# Tuning an antibody Fv against a cytochrome c domain

The target is a cytochrome c domain-containing protein from Pseudomonadota.

Target sequence (residues cited without a prefix): MQGRAIYTNNCAACHGEALQGQPNWRERMSNGRLPAPPHDKTGHTWHHPDAMLVDMIKNGLVPGKTAPLGYVSDMPAYRDILSDQNIVAVLAYIKSAWPPKVLEAQKEVTLQRQN

Starting Fv (heavy chain H: and light chain L:, each numbered sequentially): VH: EVQLVESGGGLVQPGGSLRLSCAASGFTFSNYAMNWVRQAPGKGLEWVGEIFTKAVGGTTHYAESVKGRFTISRDDSKNSLYLQMNSLKTEDTAVYYCARGLPIDPSPYDPNANESPWGQGTTVTVSS VL: DIVMTQTPLSLSVTPGQPASISCKSSQSLVTTFQPPELNWVLQKPGQSPQRLIYELSNRDSGVPDRFSGSGSGTDFTLKISRVEAEDVGVYYCMQDYSPTTFGQGTKLEIK

In silico complex, binder last:
Amino acid sequence: MQGRAIYTNNCAACHGEALQGQPNWRERMSNGRLPAPPHDKTGHTWHHPDAMLVDMIKNGLVPGKTAPLGYVSDMPAYRDILSDQNIVAVLAYIKSAWPPKVLEAQKEVTLQRQN
Amino acid sequence: EVQLVESGGGLVQPGGSLRLSCAASGFTFSNYAMNWVRQAPGKGLEWVGEIFTKAVGGTTHYAESVKGRFTISRDDSKNSLYLQMNSLKTEDTAVYYCARGLPIDPSPYDPNANESPWGQGTTVTVSS
Amino acid sequence: DIVMTQTPLSLSVTPGQPASISCKSSQSLVTTFQPPELNWVLQKPGQSPQRLIYELSNRDSGVPDRFSGSGSGTDFTLKISRVEAEDVGVYYCMQDYSPTTFGQGTKLEIK
């Protein structure tokens, strides 16, 4: 599946092969930055509408927009690396790890946040 | 110490209404999904419904047996979960428990996030 | 709704002997890379329910290691390696894959 390959090549080094994130991901490291969070049900990914997830992948975490003011992230921007089709595919792969109750909740978040 | 305390149970006639409360303490209530579960006398456990946090749209889900008659709500400023029960039937007679569910970001670090606390229950009797 | 079917519905065990409770789900409880969304809950006489095992095989804090959960797909088992008097009560399997449903319960008694 295209999404799995994209995830393995671009995301897994930080977010984990099984979407489990880094150890102690809720605690800041010595440099003040947070480790990569899980993309499974235990993380934050499913709390965001689809548009925000796309924005985060394309542009990385932008202080004052997709991250708090003053936050510096190790998440790279992928707009020049991944096509829109690639981004949709990797998001579909990530969503395949969400139980139906979590997936349905995220769909509702997306619907509530439409303009 | 995490605590959940239900209240508001009592005797009510069929067709009546009753509102249950669950007071939460010892954790950041606003970061958790919450459930209602009931147990009819001499019977097994039956899930009633759940409510997610505001962070994920505050959505609710209900068992078919109560859909359209029961409404779950929460007030995060009061650390309280509610169950509004309308059009009560004799088969709604049960002990009603609140239970902490799925932890949902943006929760602060909580070493007890994987615990599954239940309240002591409050008894609802629907009888003529 | 996902139907959870437990066997046996009652069990009488001599102290110190093993016990085993089976639970079958009407559909798979597995999502990619996730353990099955299968939990075990105990209700001791006169008490509120308490979770023992979450996500197939993880013991909650304070649960003795004589309790173990296992299974795959739709077939799940709770084992107690040596039953003690404090283990009496009703055991429920419970799925969290979709809207929660419980098995019928298995009453464990001491012979």

Every structure and binding effect here is a computational prediction, not an experimental measurement.

## Step 1

Q: Were the binder to carry L:T32→F and L:Y97→E, how would it fare relative to the starting design, our initial template?

A: Likely far worse. In the template, L:T32 grazes target S96 and A97, while L:Y97 rests against P100. The mutant cannot be placed reliably. Trading a ring for a carboxylate may spoil the packing on proline, but the bulky new phenylalanine could also be responsible.

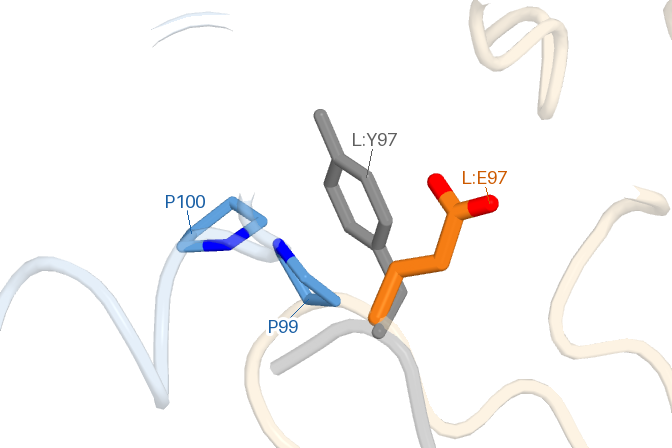
L:Y97→E beside target P99 and P100, with the old side chain gray, the new one orange and target residues blue. Throughout, dashed lines are the polar contacts of just the one model drawn; the description keeps to bonds found in a majority of the models.

## Step 2

Q: Does L:F33→H raise predicted binding?

A: It doesn't; it lowers it. L:F33, in CDR-L1, lies against target A18 and L19. The more polar histidine may suit that nonpolar patch less well in this template, though no dependable model of the complex emerges to support the idea.

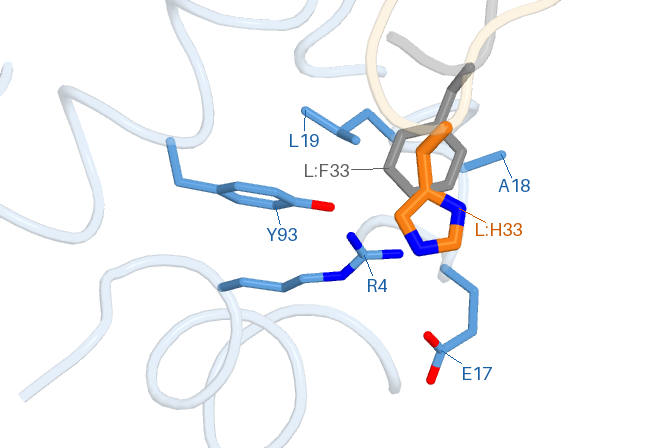
L:F33→H, with target A18, L19 and Y93 among its neighbors.

## Step 3

Q: Is predicted binding better after H:L102→S and L:Y97→G, or not?

A: Not better; it's worse. H:L102 in CDR-H3 normally meets target W46, and L:Y97 in CDR-L3 covers P100. Both mutations strip away packing surface, a plausible cost, but the mutant's placement is uncertain and their effects cannot be separated.

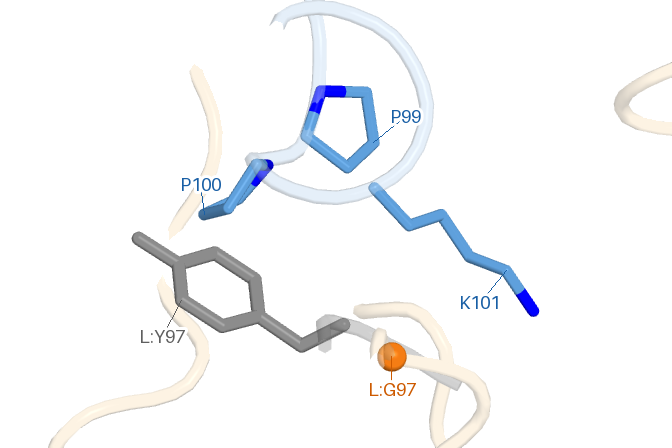
L:Y97→G near target P99, P100 and K101, with the variant overlaid on the earlier design's pose.

## Step 4

Q: Any binding penalty from H:K54→E with H:L102→F?

A: None; the prediction is a bonus, and this variant becomes the template. H:54 has no lasting target contact as either lysine or glutamate. H:F102 keeps the leucine's contact with W46 and also reaches K101, while the backbone of H:I104 gains a hydrogen bond to target H47. An aromatic ring can lie against both an indole and the hydrocarbon stem of a lysine. That is an appealing explanation, although the charge reversal at H:54 may contribute from a distance.

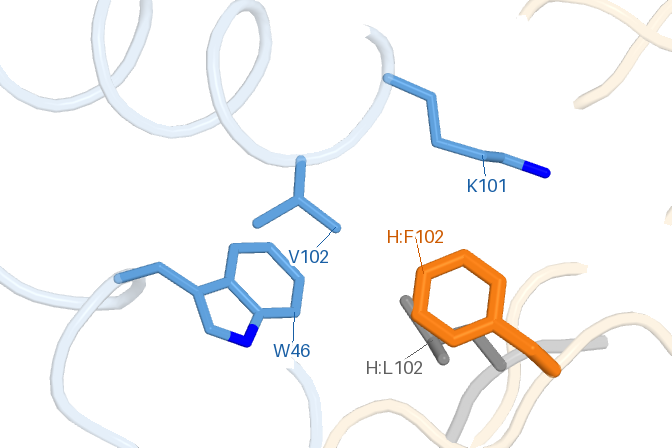
H:L102→F alongside target W46, K101 and V102.

## Step 5

Q: What is the expected affinity change for the H:V56→I variant?

A: A decrease, so valine stays. H:V56, in CDR-H2, sits against target W46 and H47. Isoleucine keeps both neighbors and adds V109, so the contacts do not explain the loss. Touching more residues need not mean fitting better.

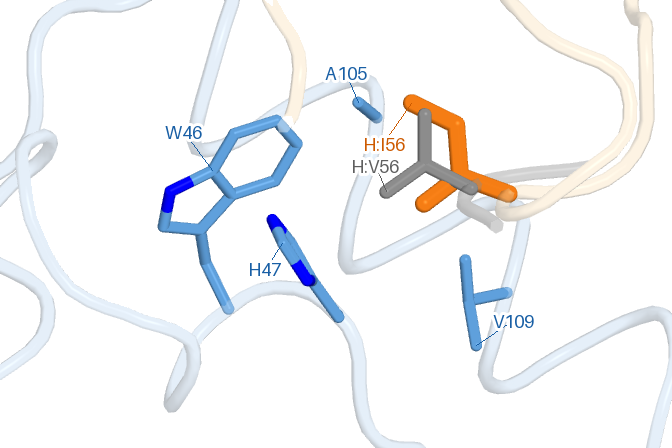
H:V56→I among target W46, H47, A105 and V109.

## Step 6

Q: If the binder carried L:T32→I and L:F33→S, how would it compare with the template?

A: Likely worse. Where L:T32 brushes S96 and A97, isoleucine brushes only S96. L:S33 gives up the phenylalanine's packing against A18 and L19 for a glancing approach to S96 and A97. Elsewhere, H:F102 picks up V102. Uncovering the A18 and L19 patch may be the cost, though neither mutation is tested alone.

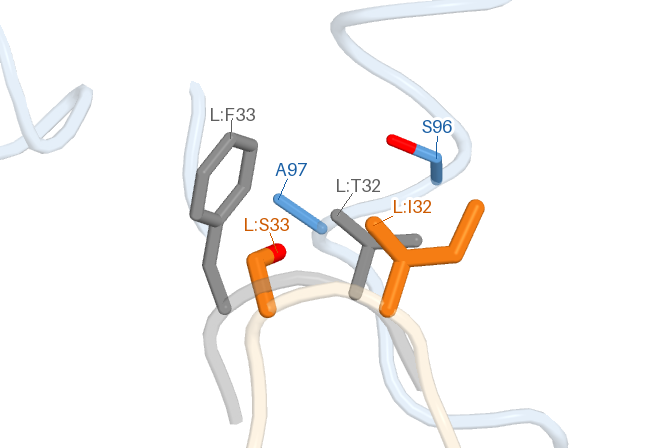
L:F33→S and L:T32→I near target S96 and A97, with the old binder overlaid on the new pose.

## Step 7

Q: Do H:F102→E and H:P108→A raise predicted binding?

A: They don't; they lower it sharply. In the template's CDR-H3, H:F102 lies against W46 and K101, and H:P108 against R26. The mutant yields no trustworthy bound structure. Glutamate might look like a partner for K101, but burying its charge beside tryptophan is probably costly. Removing the proline may also loosen the loop.

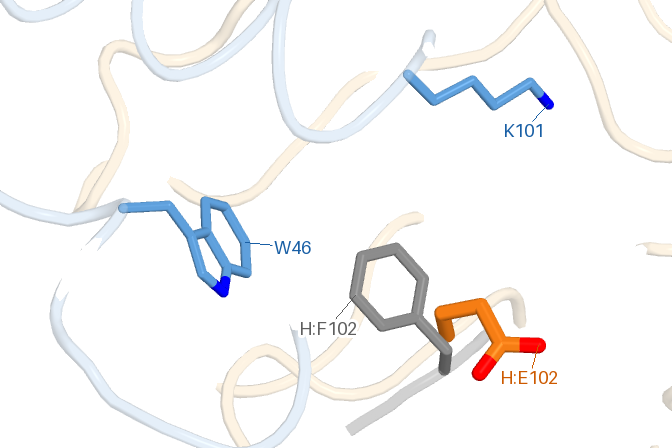
H:F102→E next to target W46 and K101.

## Step 8

Q: Is modelled binding better after H:T59→K and H:F102→I, or not?

A: No, it's far worse. H:T59 touches and hydrogen-bonds to target E108, while H:F102 spans W46 and K101. Lysine could in principle pair with E108, but the mutant's position is too uncertain to show it. Its length may be awkward here, or branched isoleucine may be a poor substitute for a flat ring.

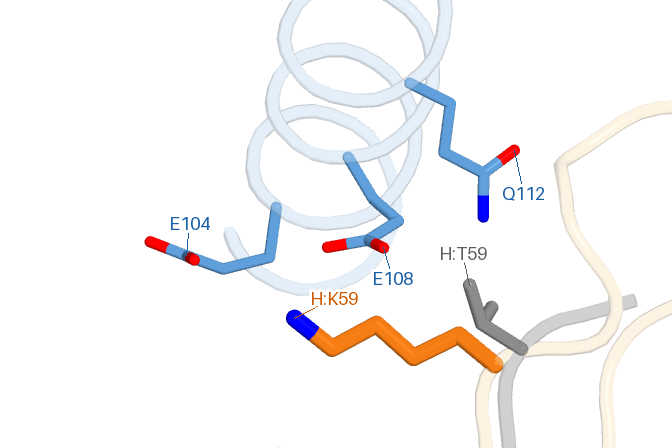
H:T59→K with target E104, E108 and Q112.

## Step 9

Q: Any predicted binding penalty from L:Q34→H?

A: None to speak of, and no bonus either, so the template keeps glutamine. L:Q34 leans on target K41. Histidine preserves that contact and adds packing and a hydrogen bond with D40. Perhaps the new bond merely repays the cost of displacing water from the polar groups.

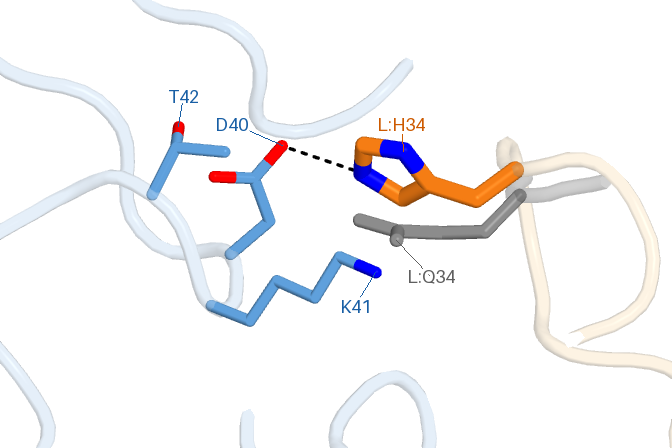
L:Q34→H beside target D40, K41 and T42.

## Step 10

Q: What affinity change is expected from H:E50→S together with H:I104→S?

A: A large decrease. H:E50 forms a salt bridge with K101. H:I104 nestles against target W46 and H47, with its backbone hydrogen-bonded to the latter. No convincing complex is found for the mutant. Serine supplies neither the charge nor the nonpolar bulk, and either loss could matter.

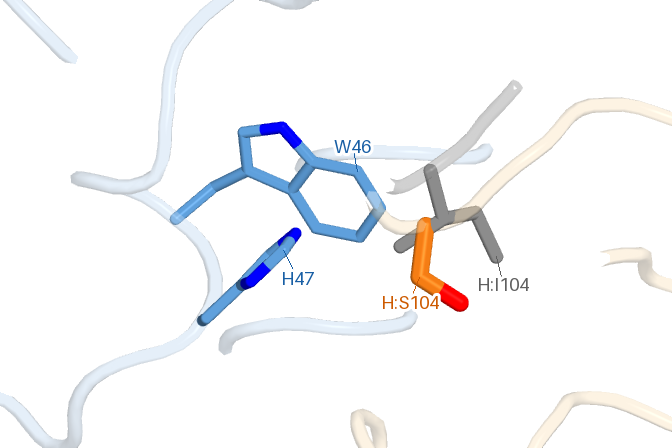
H:I104→S next to target W46 and H47.

## Step 11

Q: Were the binder to carry L:T31→S, how would it fare?

A: Likely on par with the template, which stays as it is. Threonine and serine both contact target P99, suggesting that the extra methyl group contributes little in this setting.

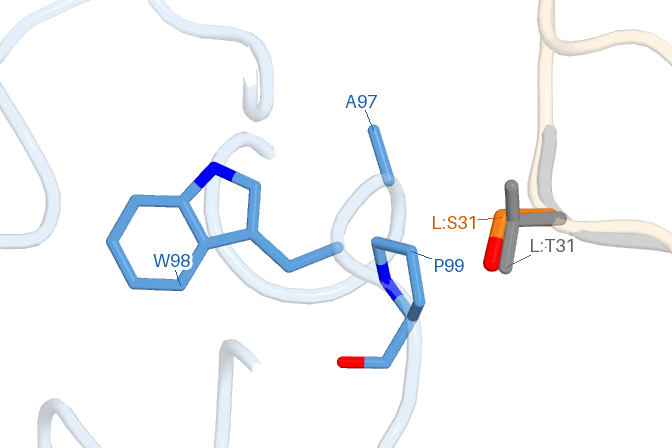
L:T31→S alongside target A97, W98 and P99.

## Step 12

Q: Would you expect H:V56→W with L:T32→E to raise binding?

A: The pair is predicted to lower it greatly. H:V56 fits against target W46 and H47, and L:T32 skims S96 and A97, but where their replacements sit is unresolved. Given the isoleucine result, limited room at H:56 is a reasonable guess, though the new charge at L:32 may share the blame.

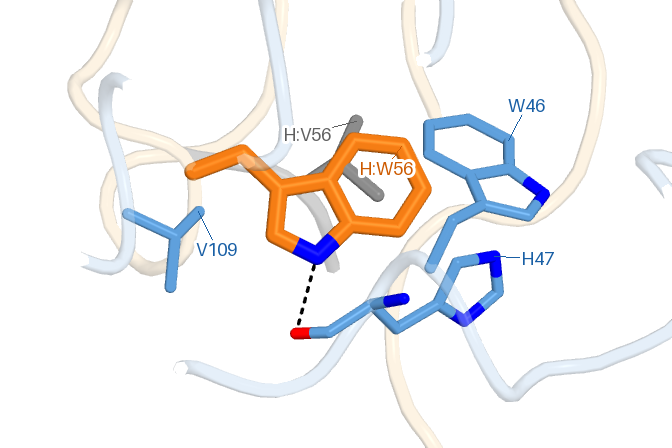
H:V56→W near target W46, H47 and V109.

## Step 13

Q: Is computed binding better after H:G57→V, or not?

A: Better, yes, and the mutation joins the template. Glycine offers only a backbone hydrogen bond to Q112. Valine instead packs against E108, V109, Q112 and R113. Its CDR-H2 neighbors gain too: the backbone of H:E54 hydrogen-bonds to R113, H:V56 reaches V109, and H:T59 meets A105. A compact nonpolar side chain seems to fill unused space and settle the loop along the target's last helix.

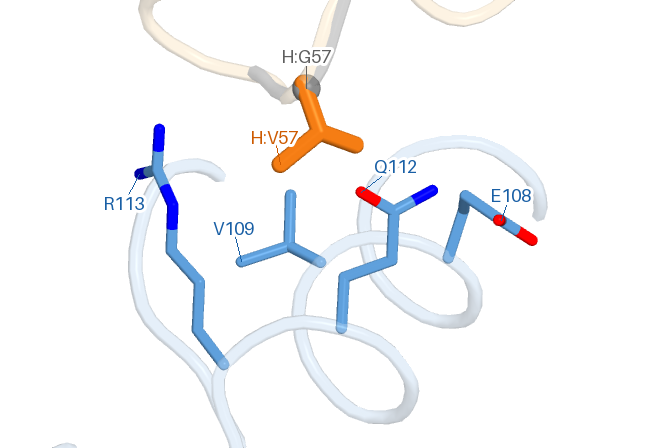
H:G57→V with target E108, V109, Q112 and R113.

## Step 14

Q: Any binding penalty from L:E55→Q and L:S98→T?

A: Yes, a predicted penalty, so neither is kept. L:E55, in CDR-L2, forms a salt bridge with K41, which neutral glutamine hardly reaches. L:S98 rests on P100, whereas threonine only grazes K101. L:F33 gains a contact with A97. The lost charge pair is a natural suspect, but the lost proline contact may count as well.

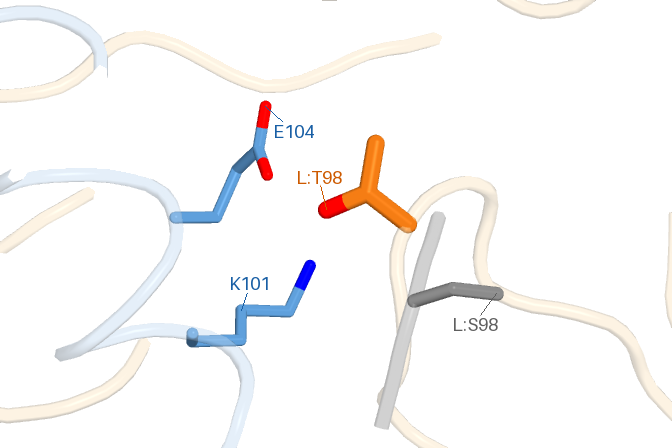
L:S98→T near target K101 and E104, with the old binder overlaid on the new pose.

## Step 15

Q: What is the expected affinity change for the variant with H:T59→V and L:F33→H?

A: An increase, and both enter the template. H:T59 contacts A105, while the similarly shaped but nonpolar valine contacts both A105 and E108. L:H33 retains the packing against A18 and L19 and adds a hydrogen bond to Y93. Nearby, L:T31 hydrogen-bonds to the backbone of A97, and L:T32 gains packing against Y93 and a backbone-to-backbone hydrogen bond with S96.

Recall that L:F33→H alone lowers predicted binding in step 2. The intervening mutations may let histidine sit differently, or H:V59 may outweigh a continuing cost. This pair cannot tell us which.

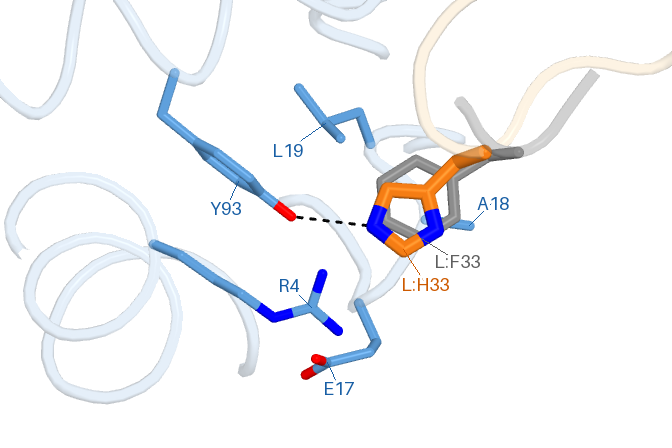
L:F33→H among target R4, E17, A18, L19 and Y93.

## The resulting design

The best design overall comes from step 15 and is predicted to bind far better than the start. It carries H:K54→E, H:G57→V, H:T59→V, H:L102→F and L:F33→H.

Final sequence: VH: EVQLVESGGGLVQPGGSLRLSCAASGFTFSNYAMNWVRQAPGKGLEWVGEIFTEAVVGVTHYAESVKGRFTISRDDSKNSLYLQMNSLKTEDTAVYYCARGFPIDPSPYDPNANESPWGQGTTVTVSS VL: DIVMTQTPLSLSVTPGQPASISCKSSQSLVTTHQPPELNWVLQKPGQSPQRLIYELSNRDSGVPDRFSGSGSGTDFTLKISRVEAEDVGVYYCMQDYSPTTFGQGTKLEIK

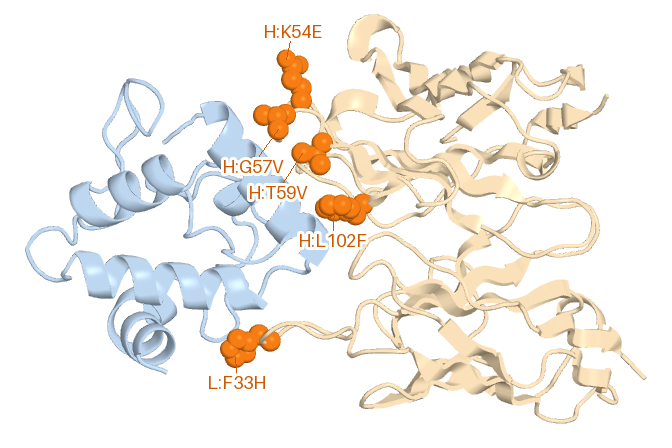
The whole final complex, with the target pale blue, the binder pale orange and side chains that differ from the start as orange spheres.

## What this target wants

The predictions favor nonpolar cover for target W46 and H47. H:F52 and H:F102 lay aromatic rings against W46 and K101, while H:V56 and H:I104 touch both target rings. Along the helix from A105 to Q112, they favor compact nonpolar residues at H:57 and H:59, with H:V57 the only gain traced to a single mutation.

Around this core, the models favor acidic partners for the target's lysines: H:E50 for K101, and L:E37 and L:E55 for K41. They also favor rings at L:97, against P99 and P100, and at L:33, against A18 and L19, where histidine's merit may depend on the rest of the binder. L:31 and L:34 tolerate the modest mutations tried.

The predictions argue against enlarging H:V56. With less certainty, because those mutations come in pairs, they also discourage replacing H:F102 with a polar, charged or β-branched residue, shrinking H:I104, removing the rings at L:33 and L:97, and neutralizing H:E50 or L:E55.